Mutations in a nanobody designed against ribosomal protein bS6

The target was small ribosomal subunit protein bS6 from Actinomycetota.

Target sequence: MKRPYEVVLIIDSALDEETIKSTLDKTTDLVKAQGGLVGRVEKWGRKRFAYELKNRLEGYYAIVELDAEPEVVAELDRVLSITDEVLRHKIIRTPEPSSKQKAAAKSVSESVA

Starting nanobody (VHH), numbered sequentially along the chain: QVQLVESGGGLVQAGGSLRLSCGASGTISSLNSIGWYRQASGKQRELVASIIFTDSLNYADSVKGRFTISRDNAKNTVYLQMNSLKPEDTAVYYCKAYLVSPDSMAPYWGQGTQVTVSS

Backbone model:
């Protein structure tokens, strides 16, 4: 089953804008090609690190929201791990709302209707 | 690890105001981002407003001009001031943060607070 994930990407900000864009597109294109759905792409832009990463003091941060099967996520993780333009990445499964919050949301919907 | 606790939700009439608070267990000024998402019944979570690093602000188009996100480092709290509320703002509102460190690149989510806007 498809489940919601976020991908946190730190791309080498010394690269030109075209290369940064194509690196981000590689991520989203792979998800789509494997049958996943790409949601919001949040571009944070160039930001300084609190620490040096691969001899860099800054990187281009982006967050990619997606819905995908676990095998798609595993392939994405593998590809990003060998993509030189990506300084660091992590794929995180989005947690489900708590039972208390689900109950409250349902109750409001019924009341309003 | 960072723990987030939302408060300030409730029932309010359309046109009214609410202020949500998000308290953090860690130092809020060390977060790469902190902000608010919301989820209406049967819909996906969506960004409402966020503070990225020290000074970049994001707002969803649907809330621009009505909602204001702010941070009080002394109180270790992020606020969402919601004015001119509409029934379509009804949702569970979640605080979300990122902390990127040498050993971690993970978001942290709060448990959520319900906001209900009645006509």
């Amino acid at each position: 089953m498809k489940r919601p994930y976020e991908v946190v990407l730190i791309i080498d900000s010394a690269l030109d804008e075209e290369t940064i864009k194509s690196t981000l597109d590689k991520t989203t294109d792979l998800v789509k090609a494997q049958g996943g759905l790409v949601g919001r792409v949040e571009k944070w832009g160039r930001k300084r690190f609190a620490y040096e990463l691969k001899n860099r003091l800054e990187g281009y941060y982006a967050i990619v929201e997606l819905d995908a099967e676990p095998e798609v996520v595993a392939e994405l993780d593998r590809v990003l791990s060998i993509t030189d333009e990506v300084l660091r990445h992590k794929i995180i499964r989005t947690p489900e709302p708590s039972s208390k919050q689900k109950a409250a949301a349902k109750s409001v919907s019924e009341s309003v209707a | 690890q960072v723990q987030l606790v939302e408060s300030g939700g409730g029932l309010v009439q359309a046109g009214g105001s609410l202020r949500l608070s998000c308290g953090a267990s860690g130092t809020i000024s060390s977060l790469n981002s902190i902000g608010w998402y919301r989820q209406a019944s049967g819909k996906q979570r969506e960004l409402v407003a966020s503070i990225i690093f020290t000074d970049s602000l994001n707002y969803a188009d649907s809330v621009k001009g009505r909602f204001t996100i702010s941070r009080d480092n002394a109180k270790n709290t992020v606020y969402l001031q919601m004015n001119s509320l509409k029934p379509e703002d009804t949702a569970v509102y979640y605080c979300k943060a990122y902390l990127v460190s040498p050993d971690s690149m993970a978001p942290y989510w709060g448990q959520g607070t319900q906001v209900t806007v009645s006509s």

All structures and binding outcomes described here were computed, not measured.

(1) D55G removed an acidic side chain from the nanobody's CDR2, where it had no steady target contact. The result was a predicted gain, and this mutant replaced the starting design as the template for further mutations. G55 made no steady contact either. Hydrogen bonds changed elsewhere, with nanobody Y37 reaching target E65 and nanobody D103 reaching target Y51, so any benefit was probably indirect.

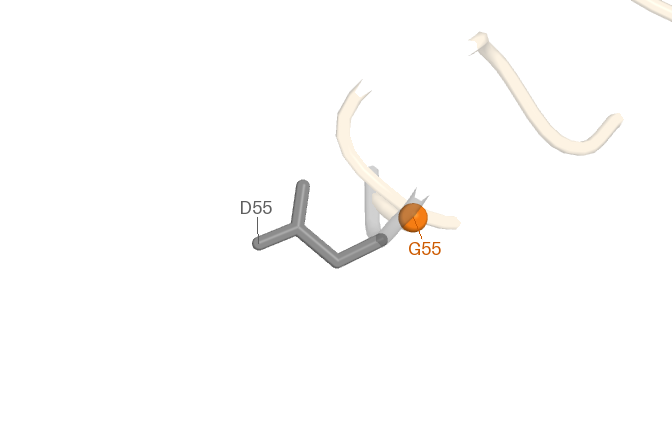
D55G, with the old binder laid onto the new pose and no target residue near enough to draw; close-ups show old side chains in gray, new ones in orange and target residues in blue. Throughout, dashed lines are the polar contacts of just the one model drawn; the description keeps to bonds found in a majority of the models.

(2) K96Y replaced the CDR3 lysine that formed a salt bridge with target E6. The calculation strongly disfavored it, and no reliable pose emerged. Tyrosine is bulky and uncharged, which suggests that the charge pair mattered or that the ring did not fit.

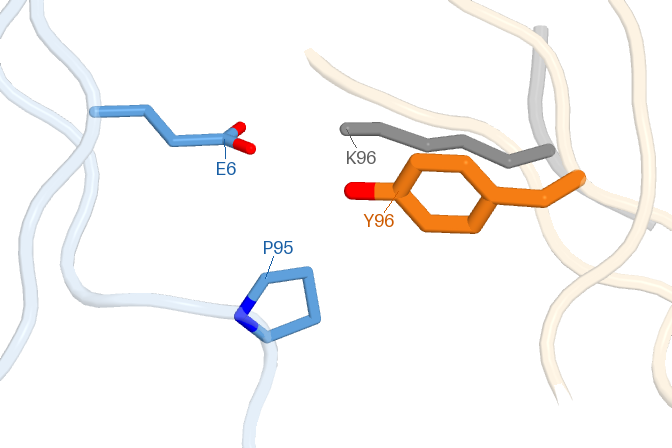
K96Y with target E6 and P95.

(3) P102G altered a CDR3 proline that lay against target Y51 and hydrogen-bonded through its backbone to target R88. A large predicted loss followed, with the nanobody no longer placed confidently. Glycine presumably sacrificed both the ring's packing surface and its restraint on the loop.

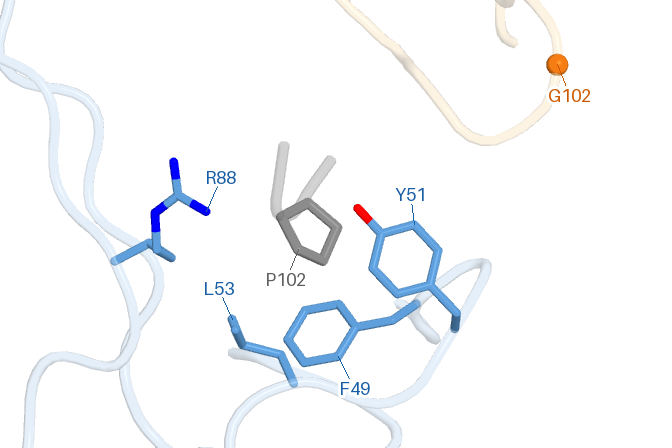
P102G laid onto the earlier design's pose, with target F49, Y51, L53 and R88.

(4) V100I enlarged a CDR3 residue that touched target V8 and Y61. It was favored by the calculation and became the template. I100 retained only the Y61 contact, while nanobody F53 regained its packing on that tyrosine, lost in mutant 1. The extra carbon may have improved the hydrophobic fit around Y61.

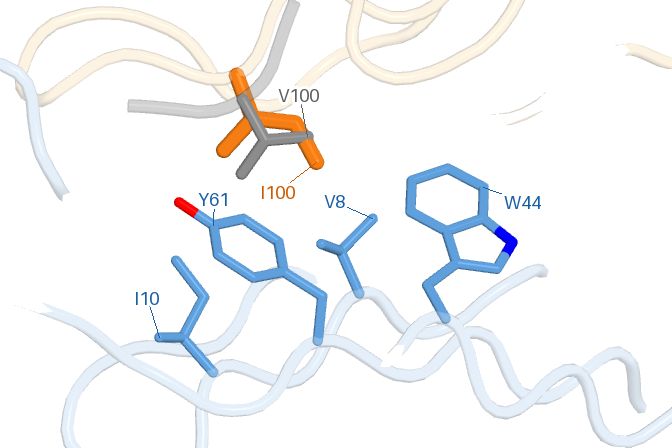
V100I with target V8, I10, W44 and Y61.

(5) I52L changed the branching of a CDR2 side chain resting on target W44. This gave a predicted loss. L52 still met W44 and CDR3 picked up contacts, so the contacts did not explain the result; leucine's shape may have suited the site less well.

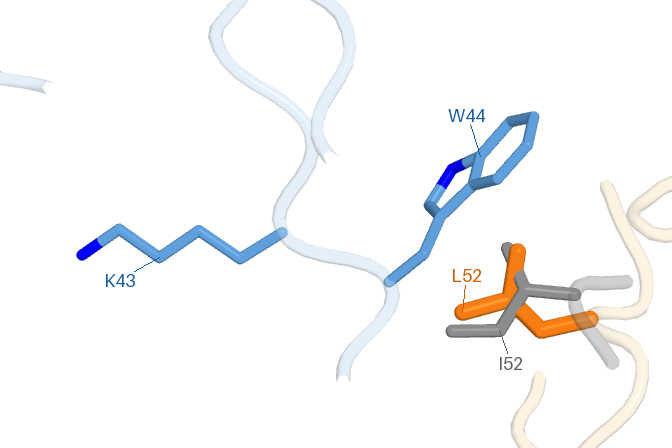
I52L with target K43 and W44.

(6) I52T/N58K/M105F altered the same W44 contact, a CDR2 asparagine that grazed target E42, and a CDR3 methionine spread over target V8, I10, R88, H89 and K90. The combination was strongly disfavored and yielded no dependable model of the complex. A polar threonine against tryptophan was a possible cause, but no mutation was isolated.

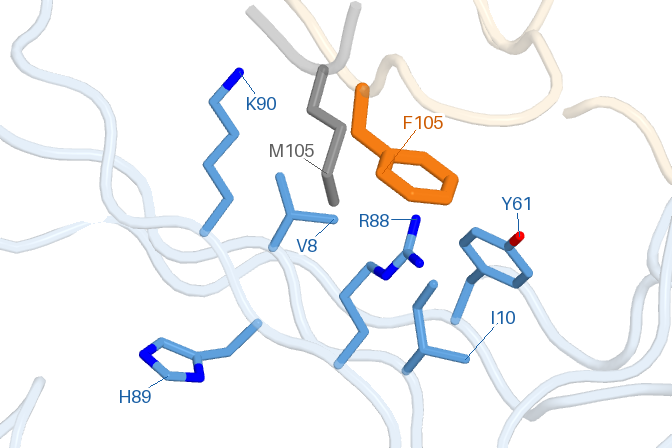
M105F with target V8, I10, Y61, R88, H89 and K90.

(7) A106S added a hydroxyl to a CDR3 residue in marginal contact with target I92. The prediction was essentially unchanged, and the template was kept. S106 hydrogen-bonded to target K90, a bond that may merely have replaced interactions with water.

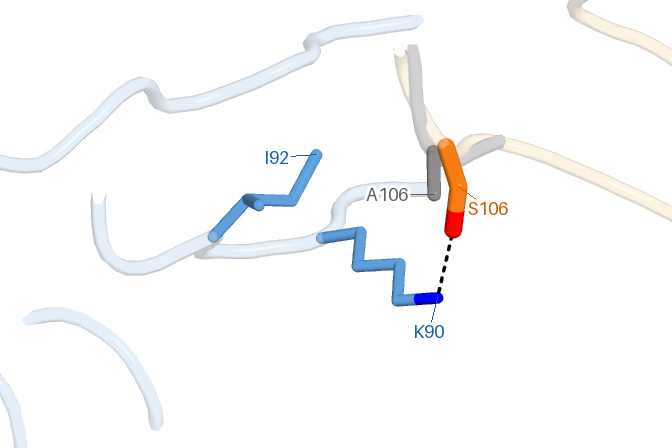
A106S with target K90 and I92.

(8) N32L/I52L/S104Y changed CDR1 and CDR2 residues that both leaned on target W44, plus a CDR3 serine without a steady partner. The calculation disfavored this mutant. L32 reached target W44 and Y61, L52 stayed on W44, and Y104 found no lasting contact. Nanobody F53 and I100 both left Y61, possibly displaced by L32, although I52L had already been unfavorable alone.

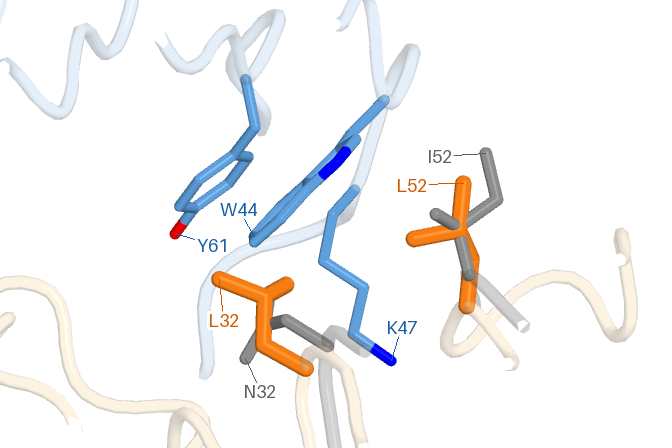
N32L and I52L with target W44, K47 and Y61.

(9) I52V shortened the CDR2 isoleucine on target W44 by one carbon. Neither gain nor loss was predicted, so isoleucine stayed. V52 preserved the contact. Given the result for leucine, a β-branched hydrophobic side chain appeared to matter more here than size.

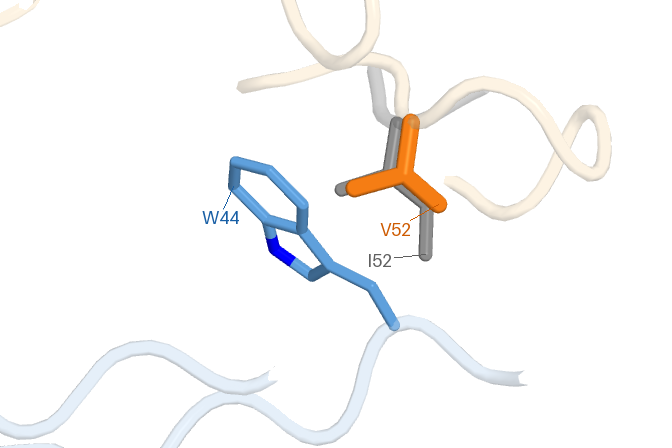
I52V with target W44.

(10) L99D/S101D/M105F lay entirely in CDR3. L99 had no steady contact, S101 brushed target R88, and M105 covered target V8, I10 and R88 through K90. A gain was predicted, and all three mutations entered the template. In a shifted pose, F105 sat on target V8, L9, I10, W44, Y61 and I63, while D101 packed against and hydrogen-bonded to target Y51; D99 made no steady contact. An aromatic ring plausibly suited this hydrophobic face of the sheet, but credit could not be divided. M105F had also been in mutant 6, so its effect depended on context or was masked there.

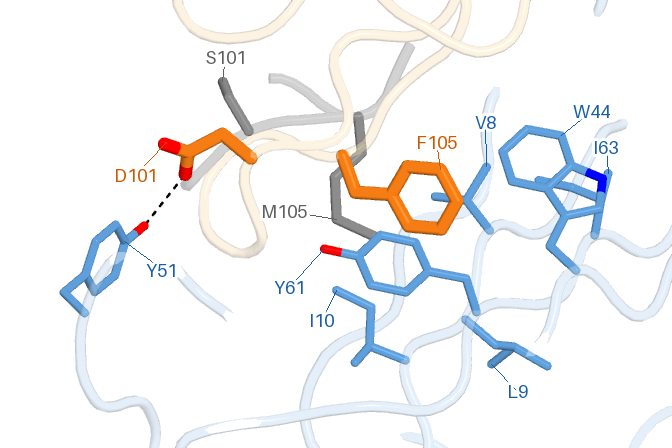
M105F and S101D with target V8, L9, I10, W44, Y51, Y61 and I63.

(11) F53Q/Y98W/D101E/S104K affected CDR2 and CDR3. F53 had rested on target W44, K47 and Y61; Y98 had hydrogen-bonded to target E6 and packed on it, W44 and I63; D101 had held target Y51; and S104 had grazed target K90. The predicted loss was large. The pose shifted, leaving Q53 with only a hydrogen bond to K47. W98 packed broadly but lacked the bond to E6, E101 lost Y51, and K104 made only glancing contacts. Several anchors were probably weakened together.

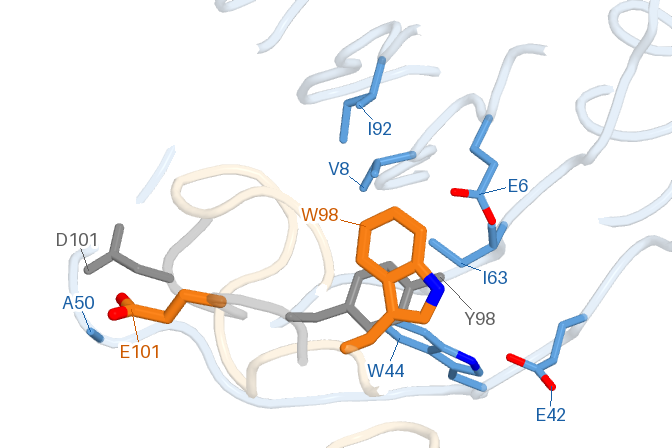
Y98W and D101E with target E6, V8, E42, W44, A50, I63 and I92.

(12) S33W/I100R/D101F/F105Y replaced nanobody residues contacting, respectively, target W44, K47 and Y61, Y51, and the hydrophobic patch around V8. The calculation strongly disfavored the set and produced no credible pose. Crowding at W44, arginine beside K47, the lost bond to Y51 or a buried hydroxyl at position 105 could each have contributed.

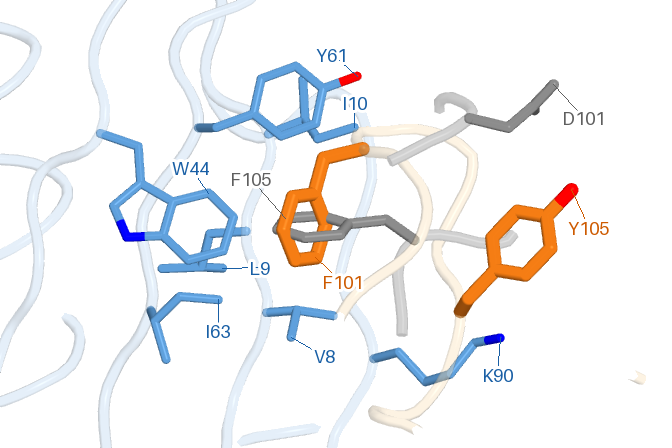
F105Y and D101F laid onto the earlier design's pose, with target V8, L9, I10, W44, Y61, I63 and K90.

(13) F53N exchanged the CDR2 ring lying on target W44, K47 and Y61 for a small amide. A loss was predicted. N53 had no steady contact, implying that the ring's packing against the aromatics and the lysine's aliphatic stem had been useful.

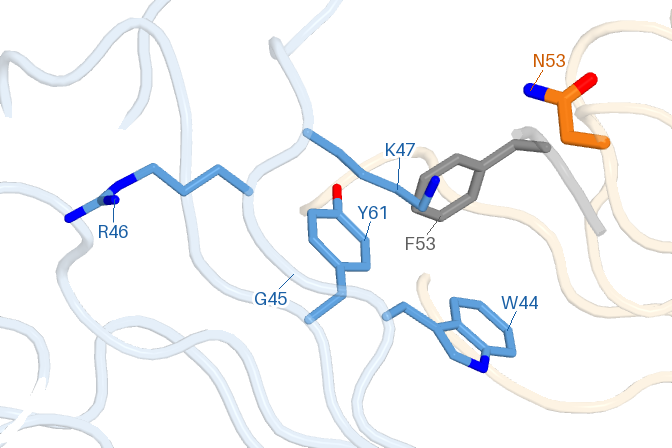
F53N with target W44, G45, R46, K47 and Y61.

(14) K96R/P102V/F105M/A106E changed four CDR3 residues: the partner of target E6, the proline now against target F49, Y51 and L53, the ring on the sheet, and an alanine grazing target K90. This mutant was disfavored. It docked differently, with R96 still paired to E6, but the V102 backbone bonded to K90, M105 on target V73, D77 and I91, and E106 paired with target R93. Removing the proline and the ring together may have unseated the loop.

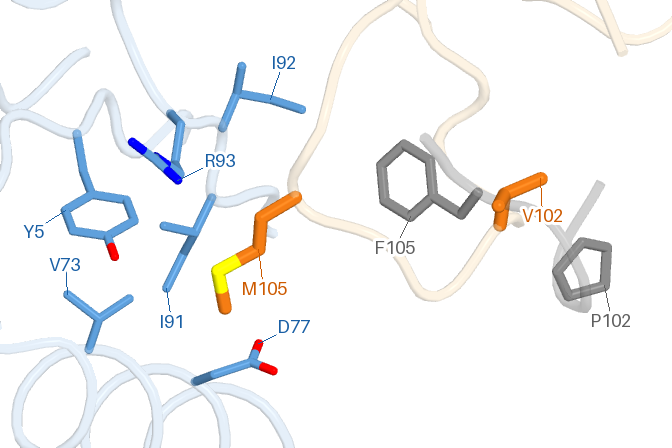
F105M and P102V, with the old binder laid onto the new pose, beside target Y5, V73, D77, I91, I92 and R93.

(15) F53W/Y98I/P102R altered the CDR2 ring on target W44, K47 and Y61, the CDR3 tyrosine bonded to target E6, and the proline beside target Y51. A large predicted loss resulted, and the binding pose was uncertain. Isoleucine could not supply the tyrosine's hydrogen bond, nor arginine the proline's rigidity, though their separate effects were unknown.

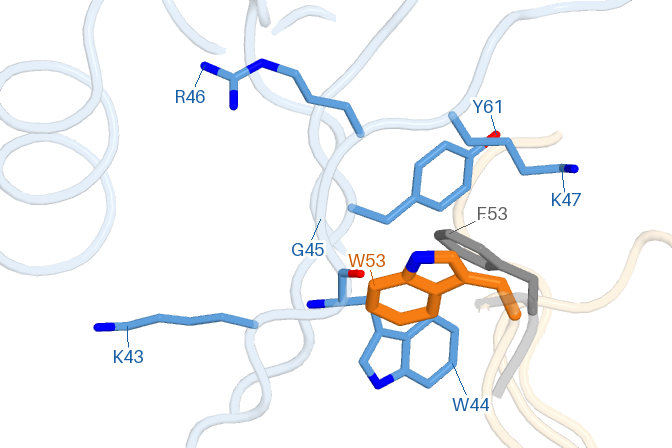
F53W laid onto the earlier design's pose, with target K43, W44, G45, R46, K47 and Y61.

(16) N32D/N58K/D103E/S104E introduced charges or lengthened a charged side chain across the three CDRs. N32 and N58 had no steady contacts by this stage, D103 bonded to target Y51 and formed a salt bridge with target R88, and S104 skimmed target K90. The calculation favored the mutant, which became the template. K58 formed a salt bridge with target E42, despite the like charge of target R40 nearby. E103 lost the R88 salt bridge but made backbone hydrogen bonds to Y51 and R88 and packed on target Y51 and L53. D32 had no steady partner, and E104 lay loosely by R88 and K90. Better charge complementarity was a plausible explanation, attributable to no single mutation.

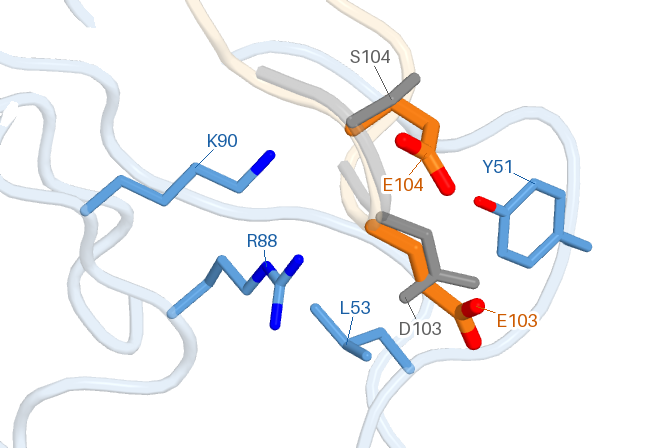
D103E and S104E with target Y51, L53, R88 and K90.

(17) F53P put proline in place of the CDR2 ring contacting target W44, K47 and Y61. It brought a large predicted loss. P53 touched W44 and K47 but not Y61, and nanobody I52 came off W44. A new salt bridge from nanobody D32 to K47 did not compensate. Proline probably distorted the loop as well as offering less surface.

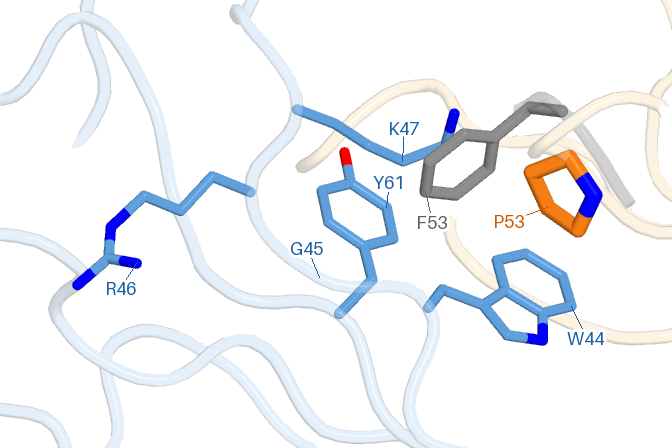
F53P with target W44, G45, R46, K47 and Y61.

(18) F53W/I100V/D101S/E103D enlarged that ring and restored three starting CDR3 residues, where I100 had contacted target K47 and Y61, and D101 and E103 had both engaged target Y51. The mutant was disfavored. W53 kept the ring's contacts and added a hydrogen bond to the backbone of target R46, V100 packed on K47 and Y61, and D103 still bonded to Y51, but S101 did not. The reversions may have been responsible, since valine at 100 had been less favorable earlier; tryptophan was not tested alone.

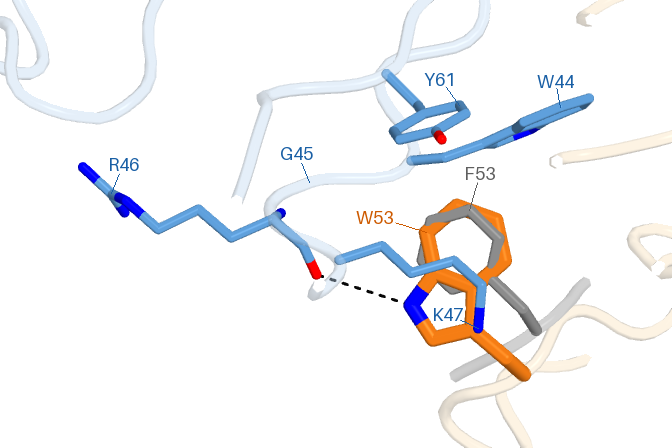
F53W with target W44, G45, R46, K47 and Y61.

Mutant 16 was the best design overall, with a large predicted gain over the start and a confidently modelled interface. It carried N32D/D55G/N58K/L99D/V100I/S101D/D103E/S104E/M105F.

Final sequence: QVQLVESGGGLVQAGGSLRLSCGASGTISSLDSIGWYRQASGKQRELVASIIFTGSLKYADSVKGRFTISRDNAKNTVYLQMNSLKPEDTAVYYCKAYDIDPEEFAPYWGQGTQVTVSS

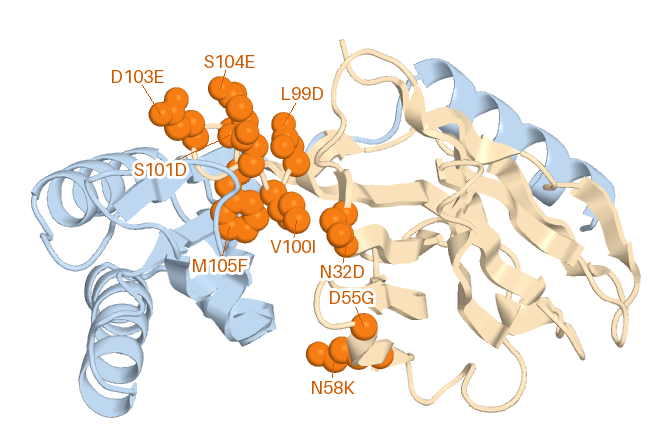
The final complex, with the target in pale blue, the binder in pale orange and side chains differing from the start as orange spheres.

The predictions favored hydrophobic cover for the target's sheet around V8, I10, W44, Y61 and I63. This came from phenylalanine at nanobody position 53, isoleucine or valine at 52, isoleucine at 100 and, in the best combinations, phenylalanine at 105. Target E6 was met by nanobody K96 and a hydrogen bond from Y98. The target loop bearing F49, Y51 and L53 favored proline at nanobody position 102, flanked in the best design by acidic residues at 101 and 103. Lysine at nanobody position 58 paired with target E42, and glycine was favored over aspartate at 55, though it made no steady contact.

Single mutations argued against tyrosine at nanobody position 96, glycine at 102, leucine at 52, and asparagine or proline at 53. Support for the residues at 58, 98, 101, 103 and 105 came only from combined mutations and was less certain. Added contacts alone did not ensure a predicted gain, and combinations that removed established aromatic packing or hydrogen bonds were generally disfavored.